# Substitutions in a minibinder against a DUF4430 domain-containing protein

The target is a DUF4430 domain-containing protein from Bacillota.

Target sequence: MKKNILLMGLCAGMILTGCASQSDTDSSVKEVSLDIVVKDEVNDKELFNETLTKEGDIENLYDFLSECDELEIVFEEGSYGAYIDSMLGLKQDFNKGPWWLFSSENNETCKEEGMCPAVQNLEINDGDQFVFSYTNEF

Starting binder sequence: SDDEIKERTIRKLIRKYEKLKKFHEKKGRYKKAKKAQDVIEVLEELLENRDYDSLAEVMKIIFSPSDPSGALQKFRNQ

A model of the two together, with the target as the first chain:
Amino acid sequence: MKKNILLMGLCAGMILTGCASQSDTDSSVKEVSLDIVVKDEVNDKELFNETLTKEGDIENLYDFLSECDELEIVFEEGSYGAYIDSMLGLKQDFNKGPWWLFSSENNETCKEEGMCPAVQNLEINDGDQFVFSYTNEF
Amino acid sequence: SDDEIKERTIRKLIRKYEKLKKFHEKKGRYKKAKKAQDVIEVLEELLENRDYDSLAEVMKIIFSPSDPSGALQKFRNQ
């Protein structure tokens, strides 16, 4: 019997799963719809304005955007994590701009924090709207 | 010139983080306000030292998902 010495546990927030039968692996599958607006503010153009619905193991904005082939996103992976390097063929220049920035008027984390955190730390909810801007303005 | 662009960028970032600091102070969140102040201080050091070549590295730290405090401390101690 090897039990079981399962550690505690306390997987904080984990329910003891005597409910194993109801978690047929679907608990990590999630359908999320976001309203996505993409603006090229350097050229004063709106490049994208649609509701996208994605399904999968989606917990944060990074997960959602990774499913969005429509946006042609290239992430840059660095020692500090991932950020958007390009969208829709427009590449940022960290030295002198333009930069990819984003905001949300209705995402609870962005409102609570006073600015949106990085995409990997940003929990999303169905119906959130995000505006991505290629811009020199902070 | 590139230095003028970078200086302007640093000043815009300082203004953005000053607003964030005040946002948290008004809500009584002094730890988060302190984190914004730490970013401001690094940016001000770039201006004082005319260290525009470090701006991109600092931006990668403050825009990343990792807690910036340790990385900023290492940068300041170089």

Every structure and binding outcome here is a computed prediction, with no affinity measurement behind it.

## Candidate 1: K to S at position 6

The binder's K6, in helix 1, rests against target N95. With serine in its place, predicted affinity is essentially unchanged. S6 makes no lasting contact with the target, which suggests that the lysine contributes little. The starting design remains the incumbent, the best design so far and the one each new candidate is built on.

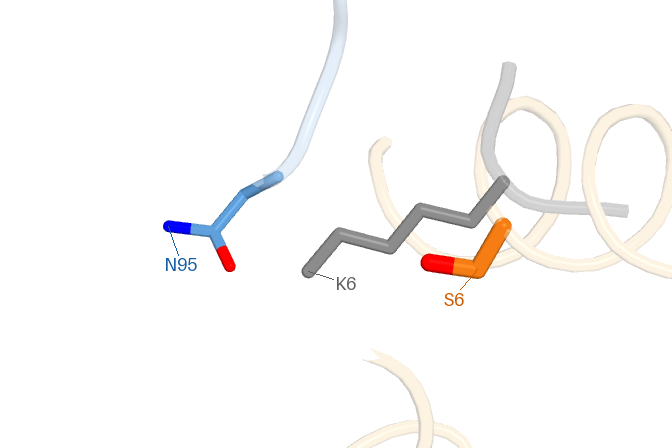
K to S at binder position 6 beside target N95, with the old side chain in gray, the new one in orange and the target in blue. These views use one predicted model apiece and draw its polar contacts as dashes; only those that persist from model to model count as bonds in the text.

## Candidate 2: S to Q at position 64

In helix 3, binder S64 touches target Y80 and hydrogen-bonds to its backbone. The calculation has no real preference between serine and glutamine, so the incumbent stays. Q64 lies against target Y83 instead, and binder F63 reaches target L101, while some packing against target M115 and E112 is lost. The gains and losses may cancel.

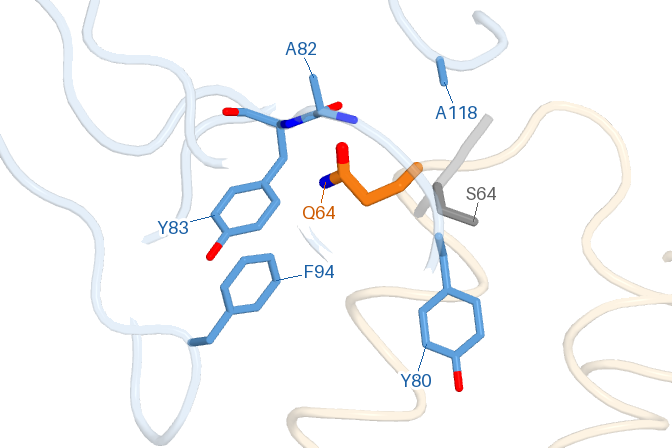
S to Q at binder position 64, with target Y80, Y83 and F94.

## Candidate 3: K to E at position 6

This substitution reverses the charge of binder K6, the neighbor of target N95. It is predicted to be harmless, but brings no gain and is not kept. E6 only grazes target N95 and K96, forming no salt bridge. As with serine, the result suggests a tolerant position.

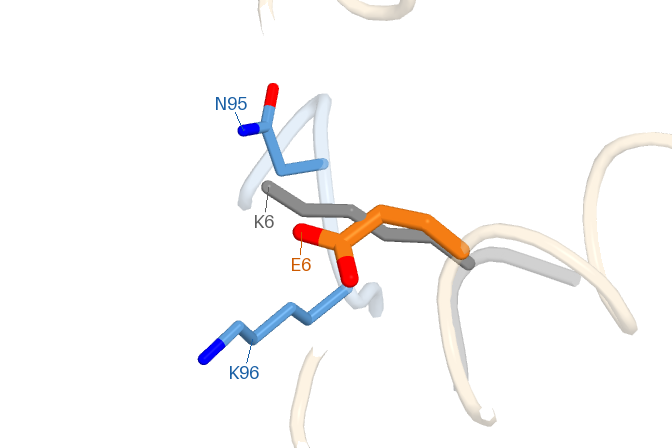
K to E at binder position 6, with target N95 and K96.

## Candidate 4: R to V at position 29 and K to E at position 60

The binder's loop residue R29 engages target E112 through packing, a salt bridge and a hydrogen bond to its backbone. Binder K60, in helix 3, leans on target F94. With both replaced, predicted affinity holds about level, and the incumbent stands.

V29 lets go of the target, but binder K27 takes over the hydrogen bond to E112. E60 still touches target F94 and adds a hydrogen bond to the backbone of target S79. These new bonds may compensate for the missing arginine, though the two substitutions cannot be judged separately.

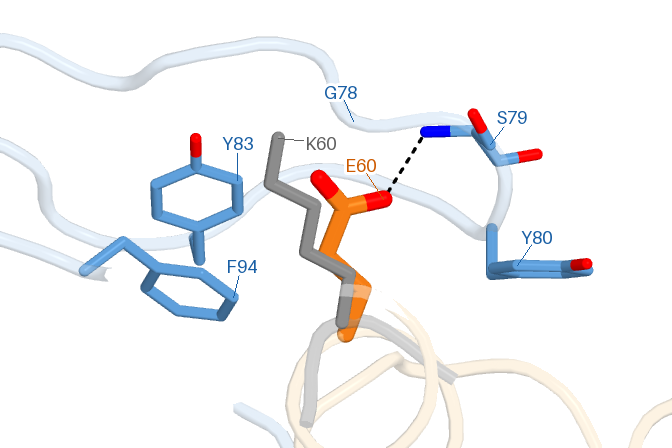
K to E at binder position 60, with target S79, Y83 and F94.

## Candidate 5: P to N at position 65

Binder P65, in the loop after helix 3, sits against target G81, A118 and Q120, and its backbone hydrogen-bonds to target N121. Predicted affinity rises with asparagine, and this candidate becomes the incumbent.

N65 settles against target Y80. Nearby, binder F63 gains contact with target W99 and L101, and binder S64 with target G81, although binder E57 loses its hydrogen bond to Y80. Proline restricts backbone geometry, so removing it may let the end of helix 3 fit the target's hydrophobic residues more closely.

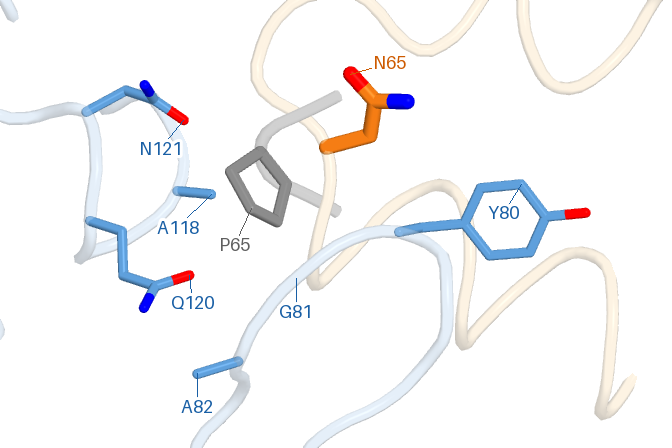
P to N at binder position 65, with target Y80, G81, A118, Q120 and N121.

## Candidate 6: I to E at position 61

Binder I61, in helix 3, lies against target Y80. By the model, the glutamate version is about as likely to bind, and the incumbent is retained. E61 keeps the Y80 contact, and binder S64 picks up target G78. Glutamate's methylene groups may supply enough nonpolar surface in this setting.

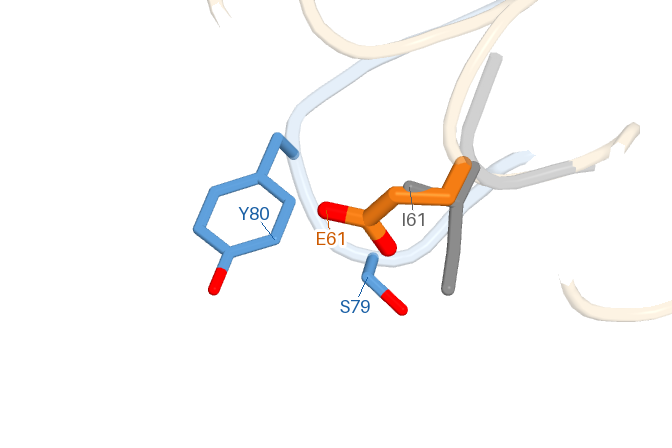
I to E at binder position 61, with target S79 and Y80.

## Candidate 7: E to R at position 18

Binder E18, in helix 1, has no stable contact with the target. Reversing its charge is predicted to be harmless, without displacing the incumbent. R18 also stays clear of the target, which probably explains why so little changes.

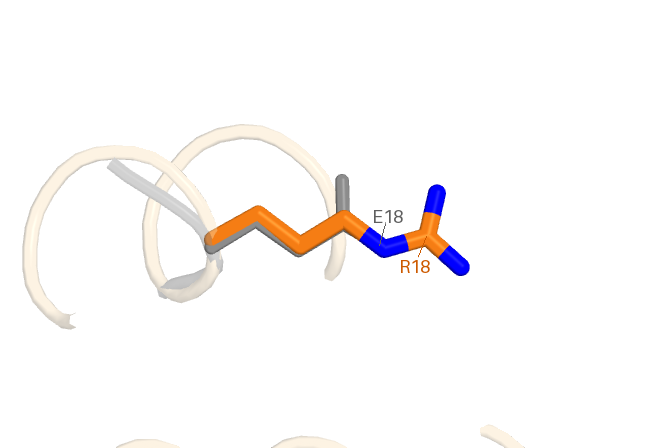
E to R at binder position 18, with no target residue close enough to draw.

## Candidate 8: F to Y at position 63

Binder F63, in helix 3, nestles against target F94, W99 and L101. Tyrosine, which adds only a hydroxyl, is disfavored by the calculation and set aside.

Y63 keeps F94 and L101 but loses W99. Binder M59 also leaves target F138, and binder S66 loses its hydrogen bonds to target N121 and the backbone of A118. A hydroxyl is costly to bury without a partner, and accommodating it may displace the neighbors.

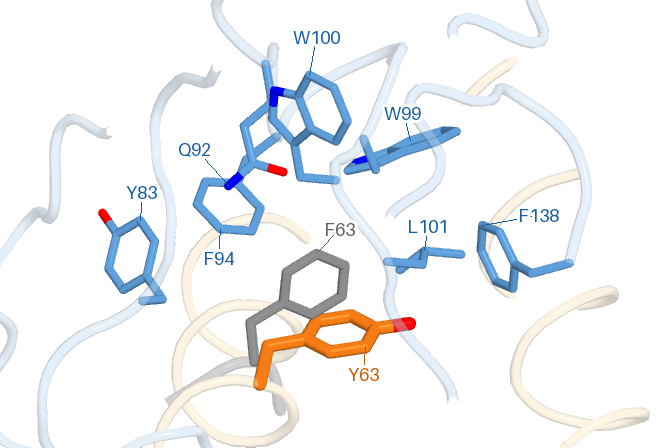
F to Y at binder position 63, with target F94, W99, L101 and F138.

## Candidate 9: F to G at position 63

Glycine removes the ring that binder F63 places against target F94, W99 and L101. Predicted affinity falls, so phenylalanine stays. G63 merely brushes target A82, Y83 and A118, and binder S66 loses its bond to the A118 backbone. The likely cost is lost hydrophobic packing, perhaps compounded by glycine's tendency to loosen a helix.

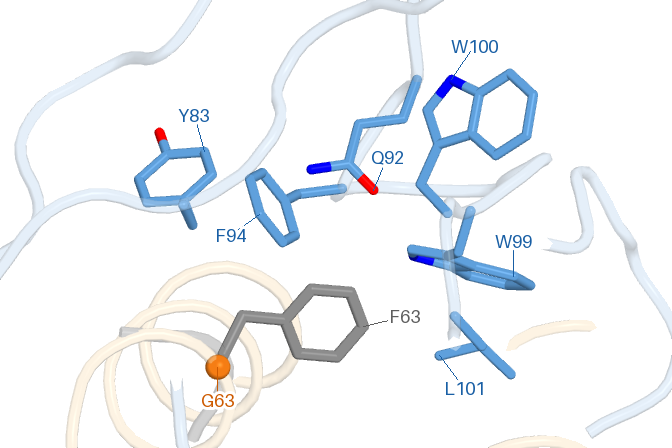
F to G at binder position 63, with target Y83, F94, W99 and L101.

## Candidate 10: I to R at position 5 and V to A at position 42

Binder I5, in helix 1, touches target K96, while binder V42, in helix 2, has no regular partner on the target. The calculation favors the pair, and both substitutions pass into the new incumbent.

R5 still lies along K96 and adds a hydrogen bond to the backbone of target N95, while A42 stays off the interface. Binder Y17 gains contact with target M115, but binder D2 loses its salt bridge to K96 and binder K6 leaves N95. The new hydrogen bond is a plausible contributor, yet alanine could act through the binder's own fold, so neither substitution can claim the credit.

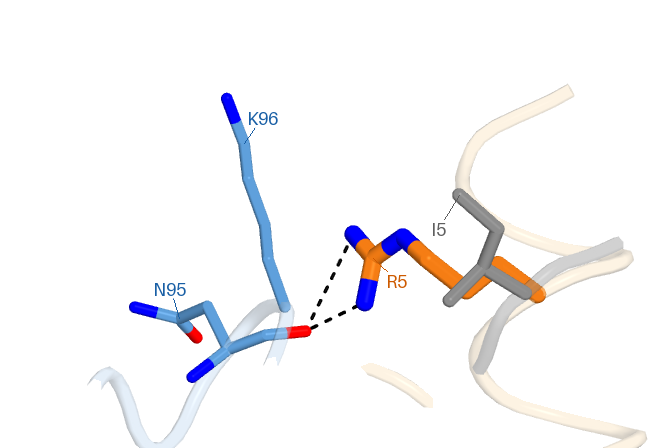
I to R at binder position 5, with target N95 and K96.

## Candidate 11: Y to L at position 17 and E to N at position 57

Binder Y17, in helix 1, rests on target M115, and binder E57, in helix 3, only skims target Y80. Together the substitutions are predicted to be harmful, and neither is kept.

Neither new residue holds a target contact. Binder K16 also loses M115, although binder R29 gains packing against target E112. Uncovering the hydrophobic methionine may be the main cost, but the effect of position 57 is not isolated.

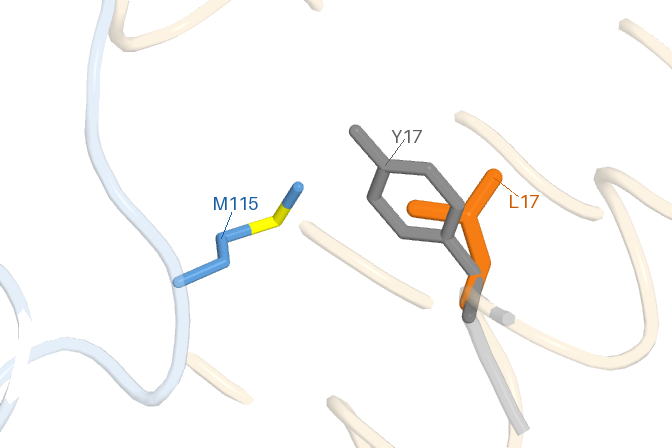
Y to L at binder position 17, with target M115.

## Candidate 12: S to I at position 69

Binder S69, in helix 4, makes no persistent contact with the target. Predicted affinity falls sharply with isoleucine, leaving the incumbent in place. I69 has no steady partner on the target either, so the contacts do not explain the result.

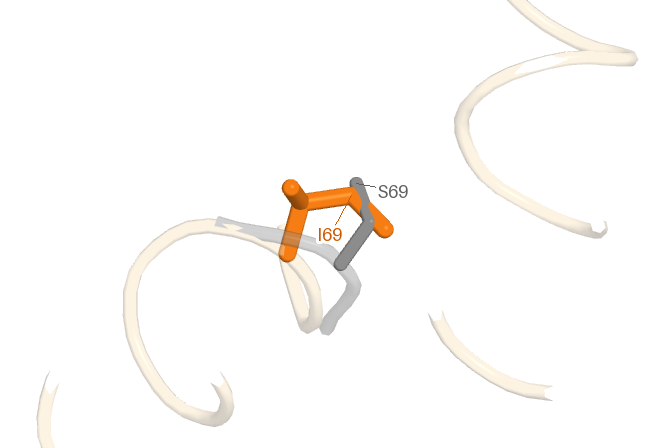
S to I at binder position 69, with no target residue near enough to show.

## Candidate 13: L to Y at position 13

Binder L13, in helix 1, meets target F138. Tyrosine makes the design more likely to bind, by the model, and this candidate takes over as the incumbent.

Y13 spans both W99 and F138 of the target. The hydrogen bond to the target's N95 backbone passes from binder R5 to T9, and binder K6 regains N95. In exchange, binder K12 loses its salt bridge to target E137, binder M59 leaves W99, and R5 sits near the like charge of target K96. The broader aromatic contact may outweigh these costs.

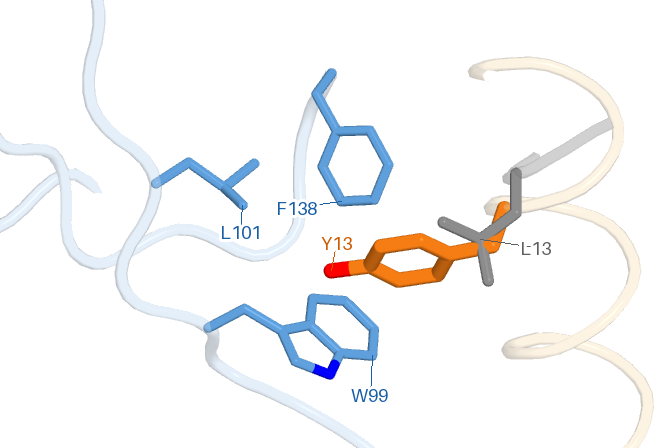
L to Y at binder position 13, with target W99, L101 and F138.

## Candidate 14: I to E at position 61

Binder I61 still touches target Y80 when glutamate is tried on the present incumbent. This time it is strongly disfavored by the calculation and is discarded. No reliable binding pose emerges, so there are no new contacts to interpret.

The same substitution was neutral in candidate 6, before binder positions 5, 13 and 42 changed. Its effect apparently depends on the rest of the design, so an earlier neutral result may not carry over.

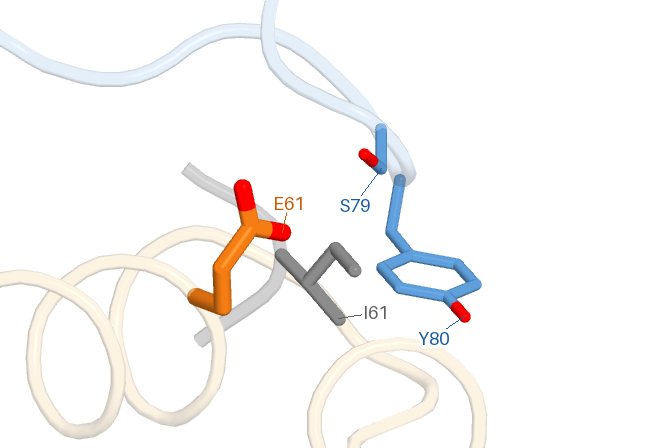
I to E at binder position 61, beside target S79 and Y80.

## Candidate 15: F to Y at position 23

Binder F23, in helix 1, lies across target E113 and G114. Tyrosine is predicted to be very harmful, and the incumbent holds. The model cannot place this candidate on the target with confidence. The hydroxyl might crowd the target or lack a partner, but without a pose that remains a guess.

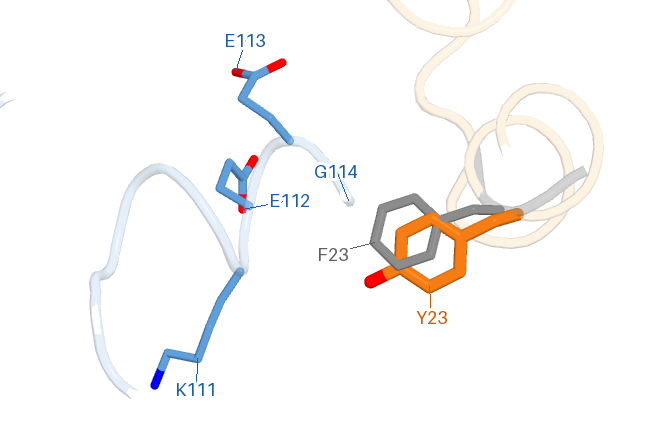
F to Y at binder position 23, laid onto the earlier design's pose, with target E112, E113 and G114.

## Candidate 16: F to Y at position 63

Binder F63 is now surrounded by target Y83, Q92, F94, W99 and L101. With tyrosine, predicted affinity falls steeply, and the candidate is dropped.

Y63 retains only F94. Binder T9 loses its packing against target N95, and binder K12 leaves target W99. Binder S64 gains target Y80 and the like-charge approach of binder R5 to target K96 disappears, but these evidently do not compensate. The penalty is larger than in candidate 8, perhaps because a more enclosed site leaves less room for a hydroxyl.

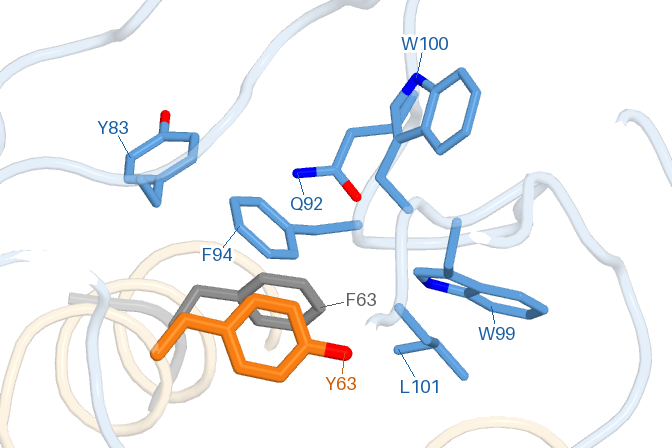
F to Y at binder position 63, with target Y83, Q92, F94, W99 and L101.

## Candidate 17: F to Y at position 23 and F to Y at position 63

This candidate alters both binder F23, against target E113 and G114, and binder F63, among target Y83, Q92, F94, W99 and L101. By the model it is far less likely to bind, and the incumbent remains. No trustworthy pose is found. Each substitution was strongly disfavored alone, and there is no sign that either rescues the other.

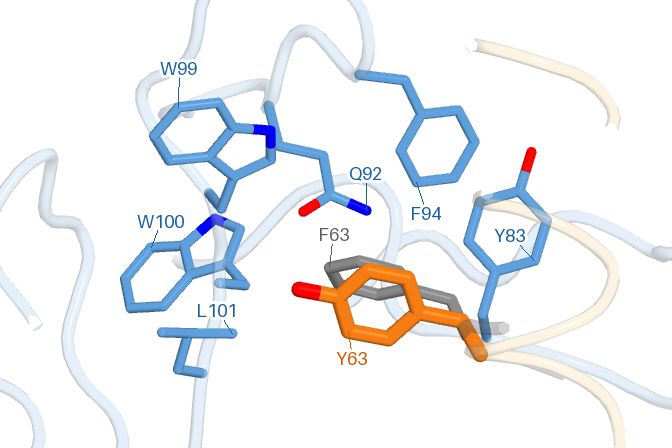
F to Y at binder position 63, laid onto the earlier design's pose, with target Y83, Q92, F94, W99 and L101.

## The resulting design

The best design overall is candidate 13, with a confidently modelled interface and a predicted affinity far above that of the start. It carries I to R at position 5, L to Y at position 13, V to A at position 42 and P to N at position 65.

Final binder sequence: SDDERKERTIRKYIRKYEKLKKFHEKKGRYKKAKKAQDVIEALEELLENRDYDSLAEVMKIIFSNSDPSGALQKFRNQ

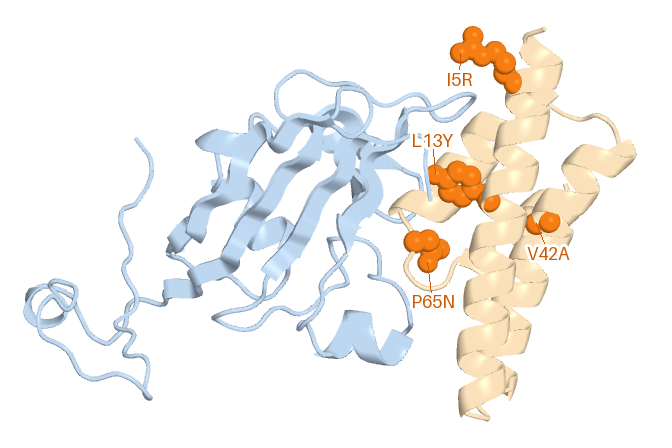
The whole final complex, with the target in pale blue, the binder in pale orange and the side chains that differ from the start as orange spheres.

## What this target wants from a binder

The predictions favor close packing over the target's hydrophobic F94, W99, L101 and F138. Binder position 63 prefers phenylalanine to either tyrosine or glycine, whereas position 13 prefers tyrosine, which reaches both W99 and F138, to leucine. At binder position 65, asparagine is favored over proline, possibly because it helps seat F63.

Around this center, the favored design covers target E113, G114 and M115 with binder K16, Y17, L20 and F23, and meets target Y80 with binder I61, N65 and A71. Arginine at binder position 5 and alanine at 42 are supported only as a pair. Binder positions 6, 18 and 64, and 29 together with 60, tolerate the substitutions tried, at least in earlier incumbents.

The calculations argue against adding a hydroxyl to binder F23 or F63, placing isoleucine at 69, combining leucine at 17 with asparagine at 57, and putting glutamate at 61 in the final design. They also favor rechecking any apparently harmless substitution once the rest of the binder has changed.